# Design review: a nanobody against a DUF2249 domain protein

The target is a DUF2249 domain-containing protein from an Opitutaceae bacterium.

Target sequence: MPDTTTLPEELFDARQLPCEIKRPAVIARCCQLPLGRSFIFLNGHDPVPLRRHLDQTFPGCFRWEPLACEEADSIRLRVTKTAEPVGGFGEAASFSCS

Starting nanobody, numbered sequentially along the chain: QVQLVESGGGLVQAGGTLKLSCAASGSISGILLMAWYRQAPGKQRELVASINPLGITEYADSVKGRFTISKDNAENTLYLRMNSLKPEDTAVYYCKAYVLRSGRAYSYWGQGTQVTVSS

All structures and binding outcomes here are predictions from modeled complexes, not measurements.

## Round 1: N52P

With N52P in CDR2, predicted binding to the target drops sharply. The binder's N52 hydrogen-bonds to the backbone of target P24 and rests against A28, both in a helix. Proline cannot donate that bond and also restricts the loop's backbone, but the variant has no reliable pose to show what goes wrong. The starting design remains the best so far.

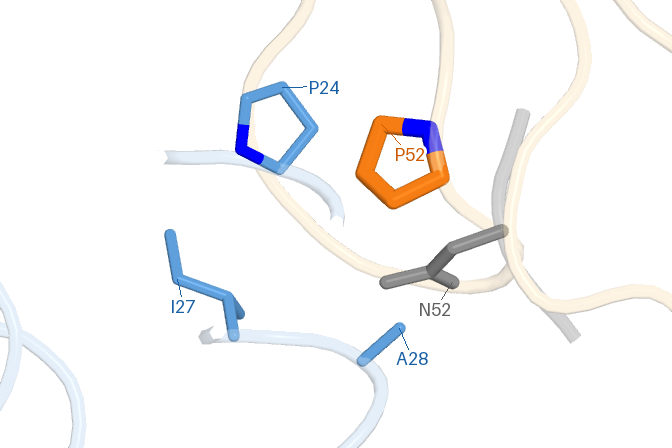
N52P near target P24, I27 and A28, with the old side chain in gray, the new one in orange and target residues in blue. Each close-up shows one of several predicted models, with close polar atoms joined by dashes; the text goes by what most predictions agree on, which may be fewer bonds.

## Round 2: L54K and Y98F

After L54K and Y98F, the binder is predicted to lose much of its affinity relative to the best design so far. Its L54, in CDR2, lies against target C31, and its Y98, in CDR3, covers target P18 and I21. One mutation brings charge to a nonpolar contact and the other removes a hydroxyl. The model finds no dependable pose, and this round cannot separate their effects. Neither is kept.

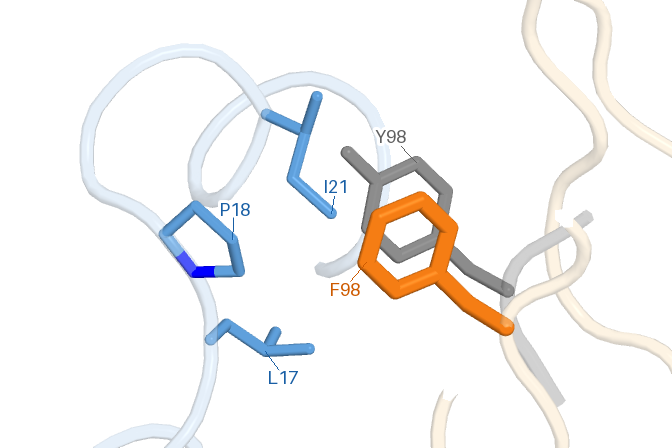
Y98F beside target L17, P18 and I21.

## Round 3: E58P and Y59D

In the variant with E58P and Y59D, modeled recognition of the target is poorer. Both positions are in CDR2, where E58 contacts target P24 and Y59 only grazes target A92. Proline removes a backbone NH and aspartate replaces an aromatic ring with a charge. Either could unsettle this stretch, but the pose is too uncertain to tell, and both are dropped.

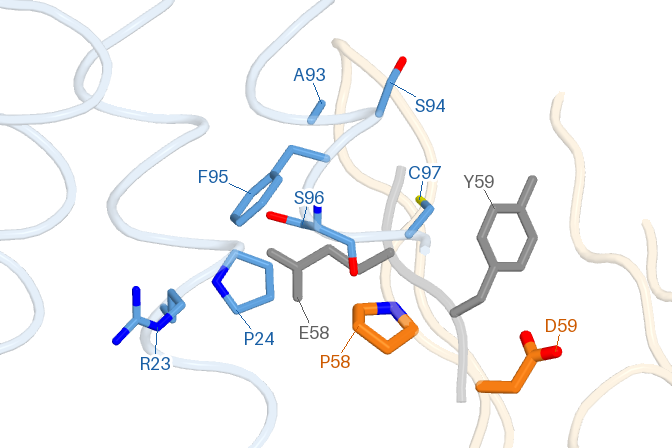
E58P and Y59D with target R23, P24 and the stretch from A93 to C97.

## Round 4: N52L and A105V

If N52L and A105V are tested together, they are expected to come out ahead of the best design so far. The binder's L52 gives up the hydrogen bond and instead packs against target P24, I27 and A28. In CDR3, V105 keeps alanine's contact with target L17 and also reaches F12. Elsewhere, binder L32 picks up target A28, L33 picks up A25, and P53 meets C31.

Both mutations add hydrocarbon against nonpolar surface, a plausible source of the gain, though neither can claim it alone. Both are carried forward.

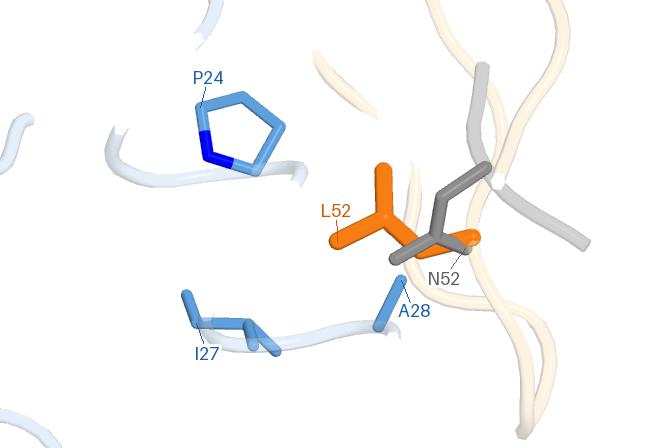
N52L against target P24, I27 and A28.

## Round 5: L52P and Y59F

With L52P and Y59F, binding rises, according to the model. The binder's P52 holds on to target P24 and I27 but leaves A28. Where Y59 touched target E91, F59 lies against A92 and forms a backbone-to-backbone hydrogen bond with A93, in the loop near the target's C-terminus. Neighboring contacts rearrange: binder S50 gains target P24, L54 trades target F89 for F58, I56 trades target F58 for A93, and L33 loses A28.

Proline at 52 fared very badly in round 1, so its effect seems to depend on context, here including F59 and V105. This pair becomes part of the best design so far.

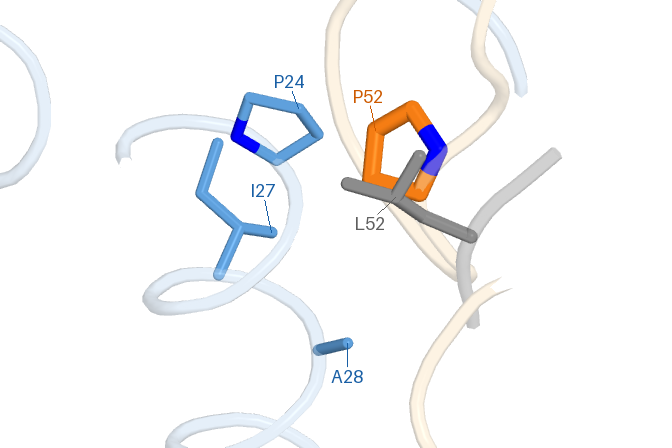
L52P beside target P24, I27 and A28.

## Round 6: L54K

After L54K alone, the binder shows a predicted loss in affinity. Its L54 sits among target C31, F58 and P85, whereas lysine keeps only C31. Binder P52 slips from target P24 and I27 to A28, S50 loses P24, and I56 regains target F58. A charged tip probably suits this nonpolar patch poorly, which may also have contributed in round 2. Leucine stays.

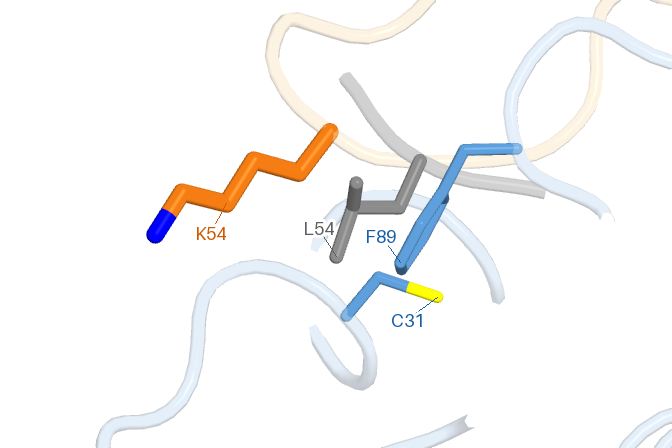
L54K near target C31 and F89, with the old binder laid onto the new pose.

## Round 7: L54D and F59Y

In the variant with L54D and F59Y, predicted recognition is much poorer. Like lysine, the binder's D54 retains only target C31. The restored Y59 makes no stable contact, giving up target A92 and the backbone bond to A93. Binder T57 also loses its backbone bond to A93, I56 leaves that residue, and P52 loses target I27.

Charge of either sign appears unwelcome at 54, but the tyrosine may share the blame. Both mutations are discarded.

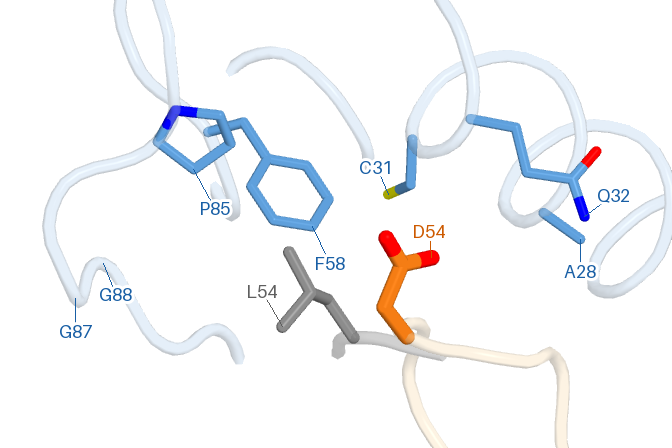
L54D with target A28, C31, Q32, F58 and P85.

## Round 8: Y98F and V105Y

Y98F combined with V105Y is expected to finish far behind the best design so far. These CDR3 residues share target L17, with Y98 also touching I21 and V105 touching F12. Tyrosine is much larger than valine and may crowd the site. That is only an inference, since two residues change and no trustworthy pose emerges. Neither is kept.

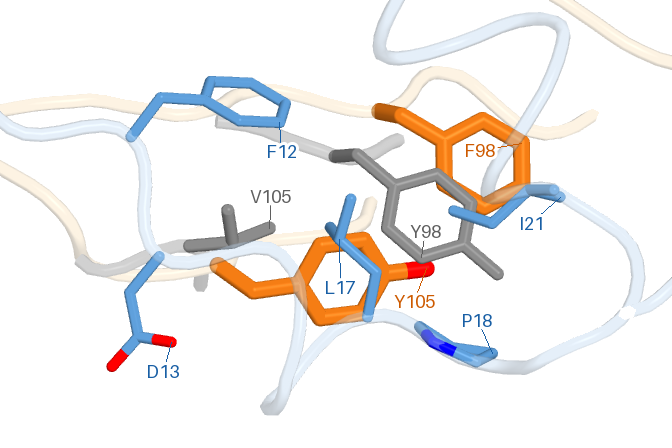
V105Y and Y98F near target F12, D13, L17, P18 and I21.

## Round 9: I56Q

With I56Q in CDR2, computed binding rises. Isoleucine leans on target A92 and A93, while glutamine contacts G90 and A93 and hydrogen-bonds to the backbone of E91. Binder F59 also gains a backbone bond with target F95.

The small residues of this target loop leave its backbone accessible, which likely rewards an amide that can bond to it. As the only change, I56Q earns the credit and is carried forward.

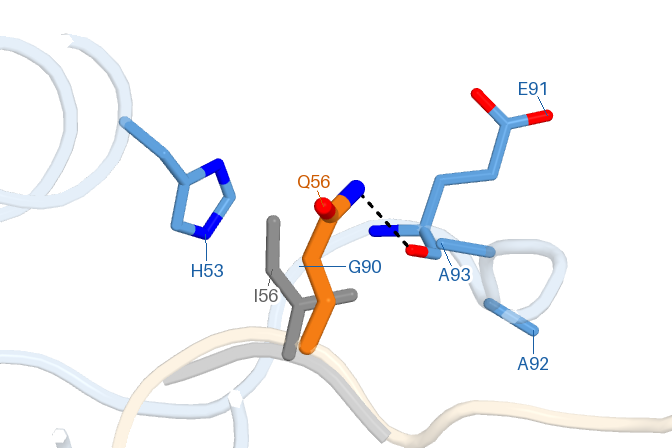
I56Q with target H53 and the stretch from G90 to A93.

## Round 10: L32W and P52V

After L32W and P52V, the model predicts a large loss in affinity. The binder's L32, in CDR1, nestles among target F12, A25, A28 and R29, and P52 covers target P24 and I27. Tryptophan may be too bulky for the first site, and valine may reshape CDR2 at the second. Without a reliable pose the cause stays open, and both are dropped.

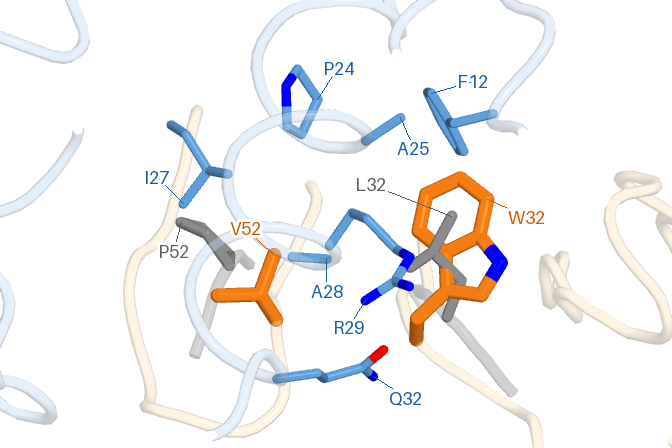
L32W and P52V with target F12, P24, A25, I27, A28 and R29.

## Round 11: L33F and Y98K

In the variant with L33F and Y98K, modeled recognition is far poorer. Binder L33 rests on target I21, P24 and A25, and Y98 on L17 and I21. The mutations thus bring both extra bulk and a charge to the nonpolar surface around target I21. Either could hurt, and the model cannot place the binder with confidence. Neither is kept.

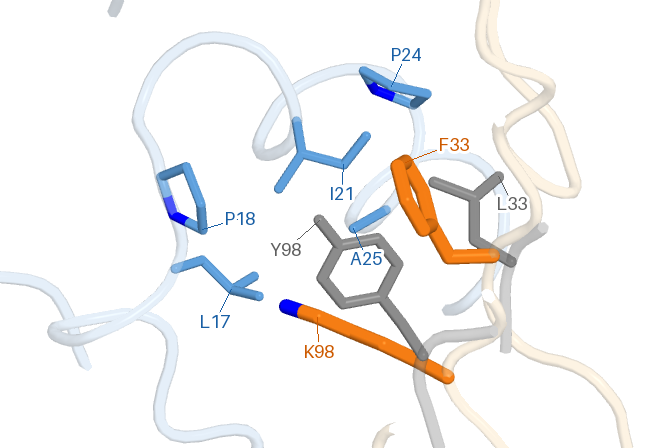
Y98K and L33F near target L17, P18, I21, P24 and A25, with the variant laid onto the earlier design's pose.

## Round 12: T57Y and F59M

If T57Y and F59M are tested, they are predicted to come out about level with the best design so far. Both binder positions keep their backbone bonds to target A93, and Y57 joins M59 against A92. The bond from 59 to target F95 disappears, as does the contact between binder Q56 and target G90.

Pairing through the backbone may explain why these side chains can vary, although gains and losses could also be canceling. T57 and F59 stay.

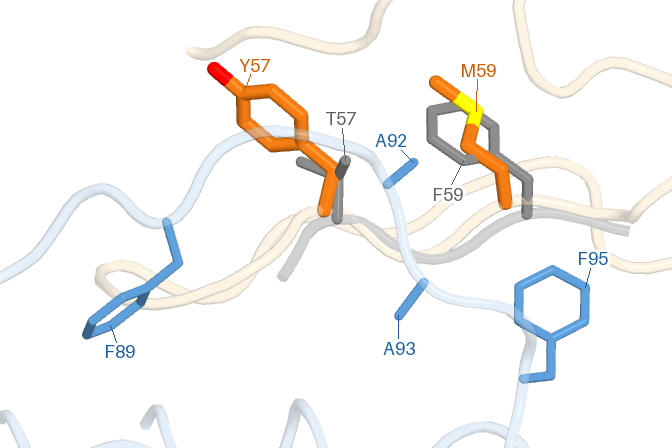
F59M and T57Y beside target F89, A92, A93 and F95.

## Round 13: I51P and L54F

With I51P and L54F, binding falls steeply in the model. The binder's I51 touches target F89, a contact that proline loses. Binder F54 keeps target C31 and F58 and exchanges P85 for I27. Binder Q56 loses target G90 and its bond to E91, and T57 loses its bond to A93.

Since the phenylalanine still packs, proline distorting CDR2 is a tempting explanation, but neither mutation is isolated. Both are discarded.

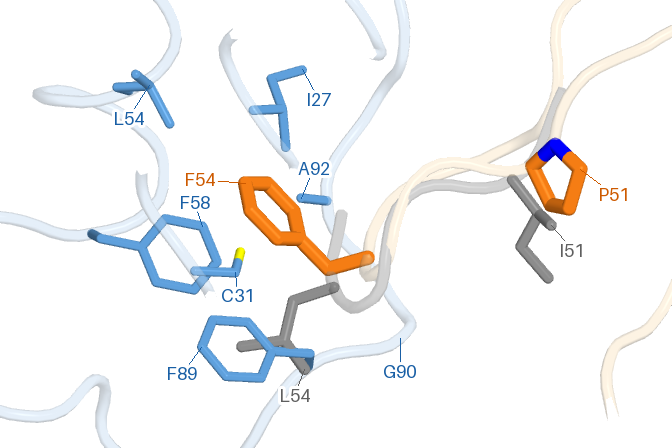
L54F and I51P with target I27, C31, F58, F89, G90 and A92.

## Round 14: L32I and S50D

After L32I and S50D, predicted affinity is far below that of the best design so far. Binder I32 keeps target A25 and A28 but loses F12 and R29, and D50, in CDR2, loses serine's contact with target P24. The pose shifts, taking binder L33 off target A25 and framework L47 off I21 and F95.

New contacts from binder L54 to target I27, N73 to S94 and L100 to R29 do not compensate. Altered branching at 32 or charge at 50 could be responsible, and neither is kept.

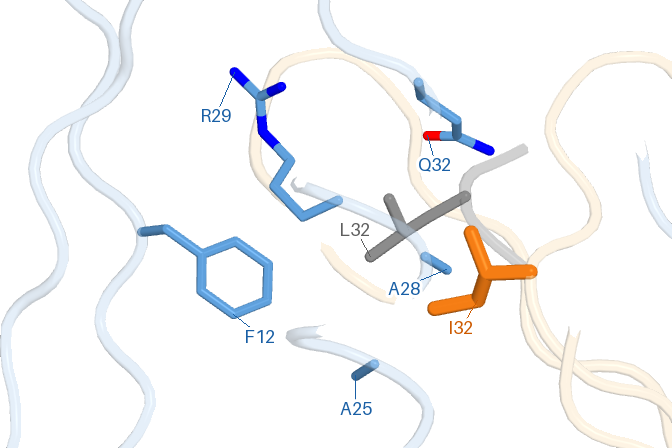
L32I with target F12, A25, A28, R29 and Q32.

## Round 15: G103L

In the G103L variant, predicted recognition is much weaker. The binder's G103, in CDR3, makes a backbone-to-backbone hydrogen bond with D13 on a target strand, and leucine yields no dependable pose. The bond may require a close approach or a backbone shape that glycine allows. Glycine stays.

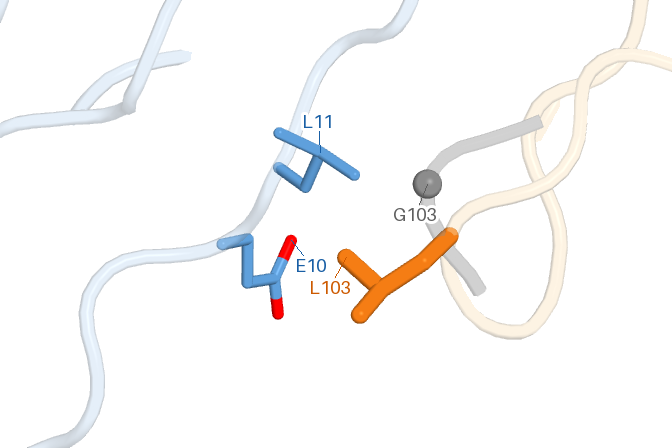
G103L near target E10 and L11, with the variant laid onto the earlier design's pose.

## Round 16: Y98F

Y98F on its own is expected to run about even with the best design so far. The binder's ring contacts target L17 and I21 with or without its hydroxyl, which therefore seems dispensable. This points toward L54K and V105Y as the main liabilities in rounds 2 and 8, though those were tried on earlier designs. With no clear gain, Y98 stays.

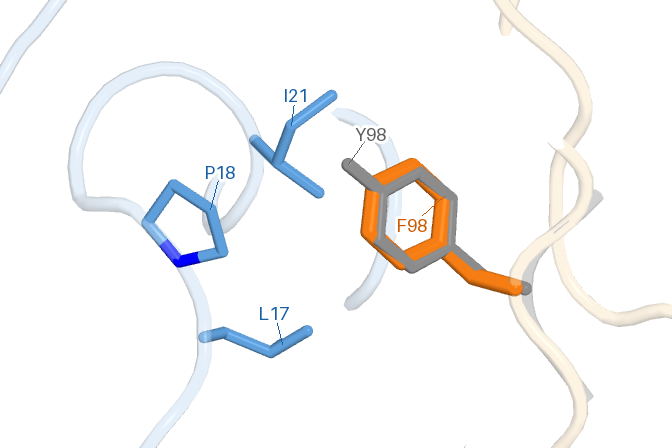
Y98F against target L17, P18 and I21.

## Round 17: G103A

With G103A, modeled binding drops sharply. The binder's alanine touches target L11 but loses the backbone bond to D13, and framework K64 loses its hydrogen bond to target S94. Even a methyl group is costly here, which, together with round 15, suggests that the position needs glycine. The mutation is not kept.

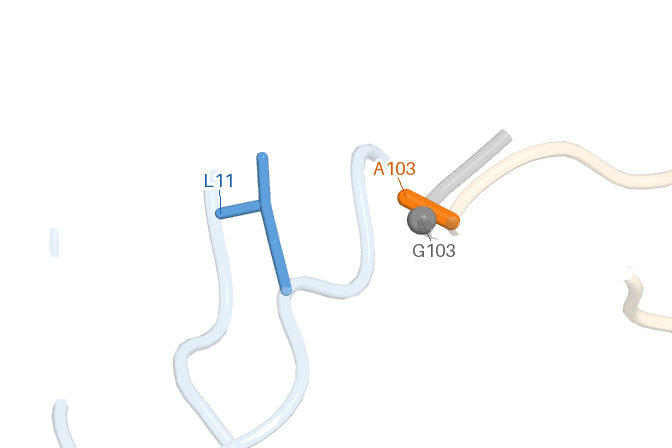
G103A beside target L11.

## The best design

The best design overall comes from round 9. It carries N52P, I56Q, Y59F and A105V, has a confidently modeled interface, and is predicted to bind far better than the starting nanobody.

Final sequence: QVQLVESGGGLVQAGGTLKLSCAASGSISGILLMAWYRQAPGKQRELVASIPPLGQTEFADSVKGRFTISKDNAENTLYLRMNSLKPEDTAVYYCKAYVLRSGRVYSYWGQGTQVTVSS

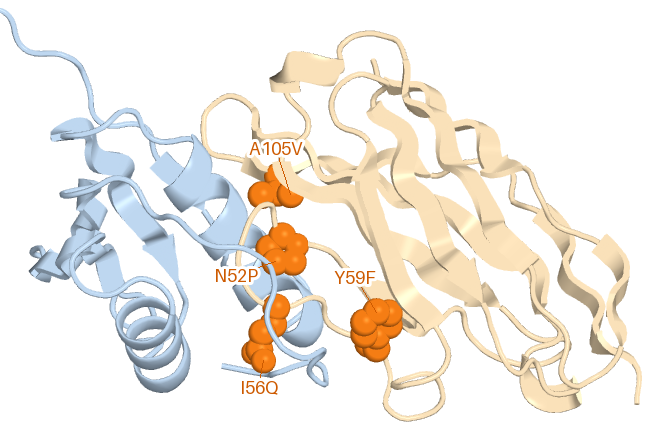
The final complex, with the target in pale blue, the binder in pale orange and side chains that differ from the start as orange spheres.

## What this target wants from a binder

The predictions favor moderately sized nonpolar side chains over the target's helical face from I21 to C31: leucine at binder positions 32, 33 and 54, and proline at 52 when F59 and V105 are present. Toward target F12, L17 and I21, they favor an aromatic ring at 98, L100 and V105, with glycine at 103 for the backbone bond to D13.

Along the target loop from F89 to F95, they favor I51 against F89, glutamine at 56 bonding to the E91 backbone, and backbone pairing through 57 and 59, where side chains have some latitude. In the final model, binder E58 also forms a salt bridge with target R23, while framework L47, A60, D61 and K64 support the loop.

The clearest things to avoid are lysine at 54 and a side chain at 103, even alanine's. Extra bulk at 32, 33 or 105, isoleucine at 32, valine at 52, phenylalanine at 54, charge at 50, 59 or 98, aspartate at 54, a return to tyrosine at 59 and proline at 51 or 58 also accompany predicted losses, but only in pairs, so each remains a suspect.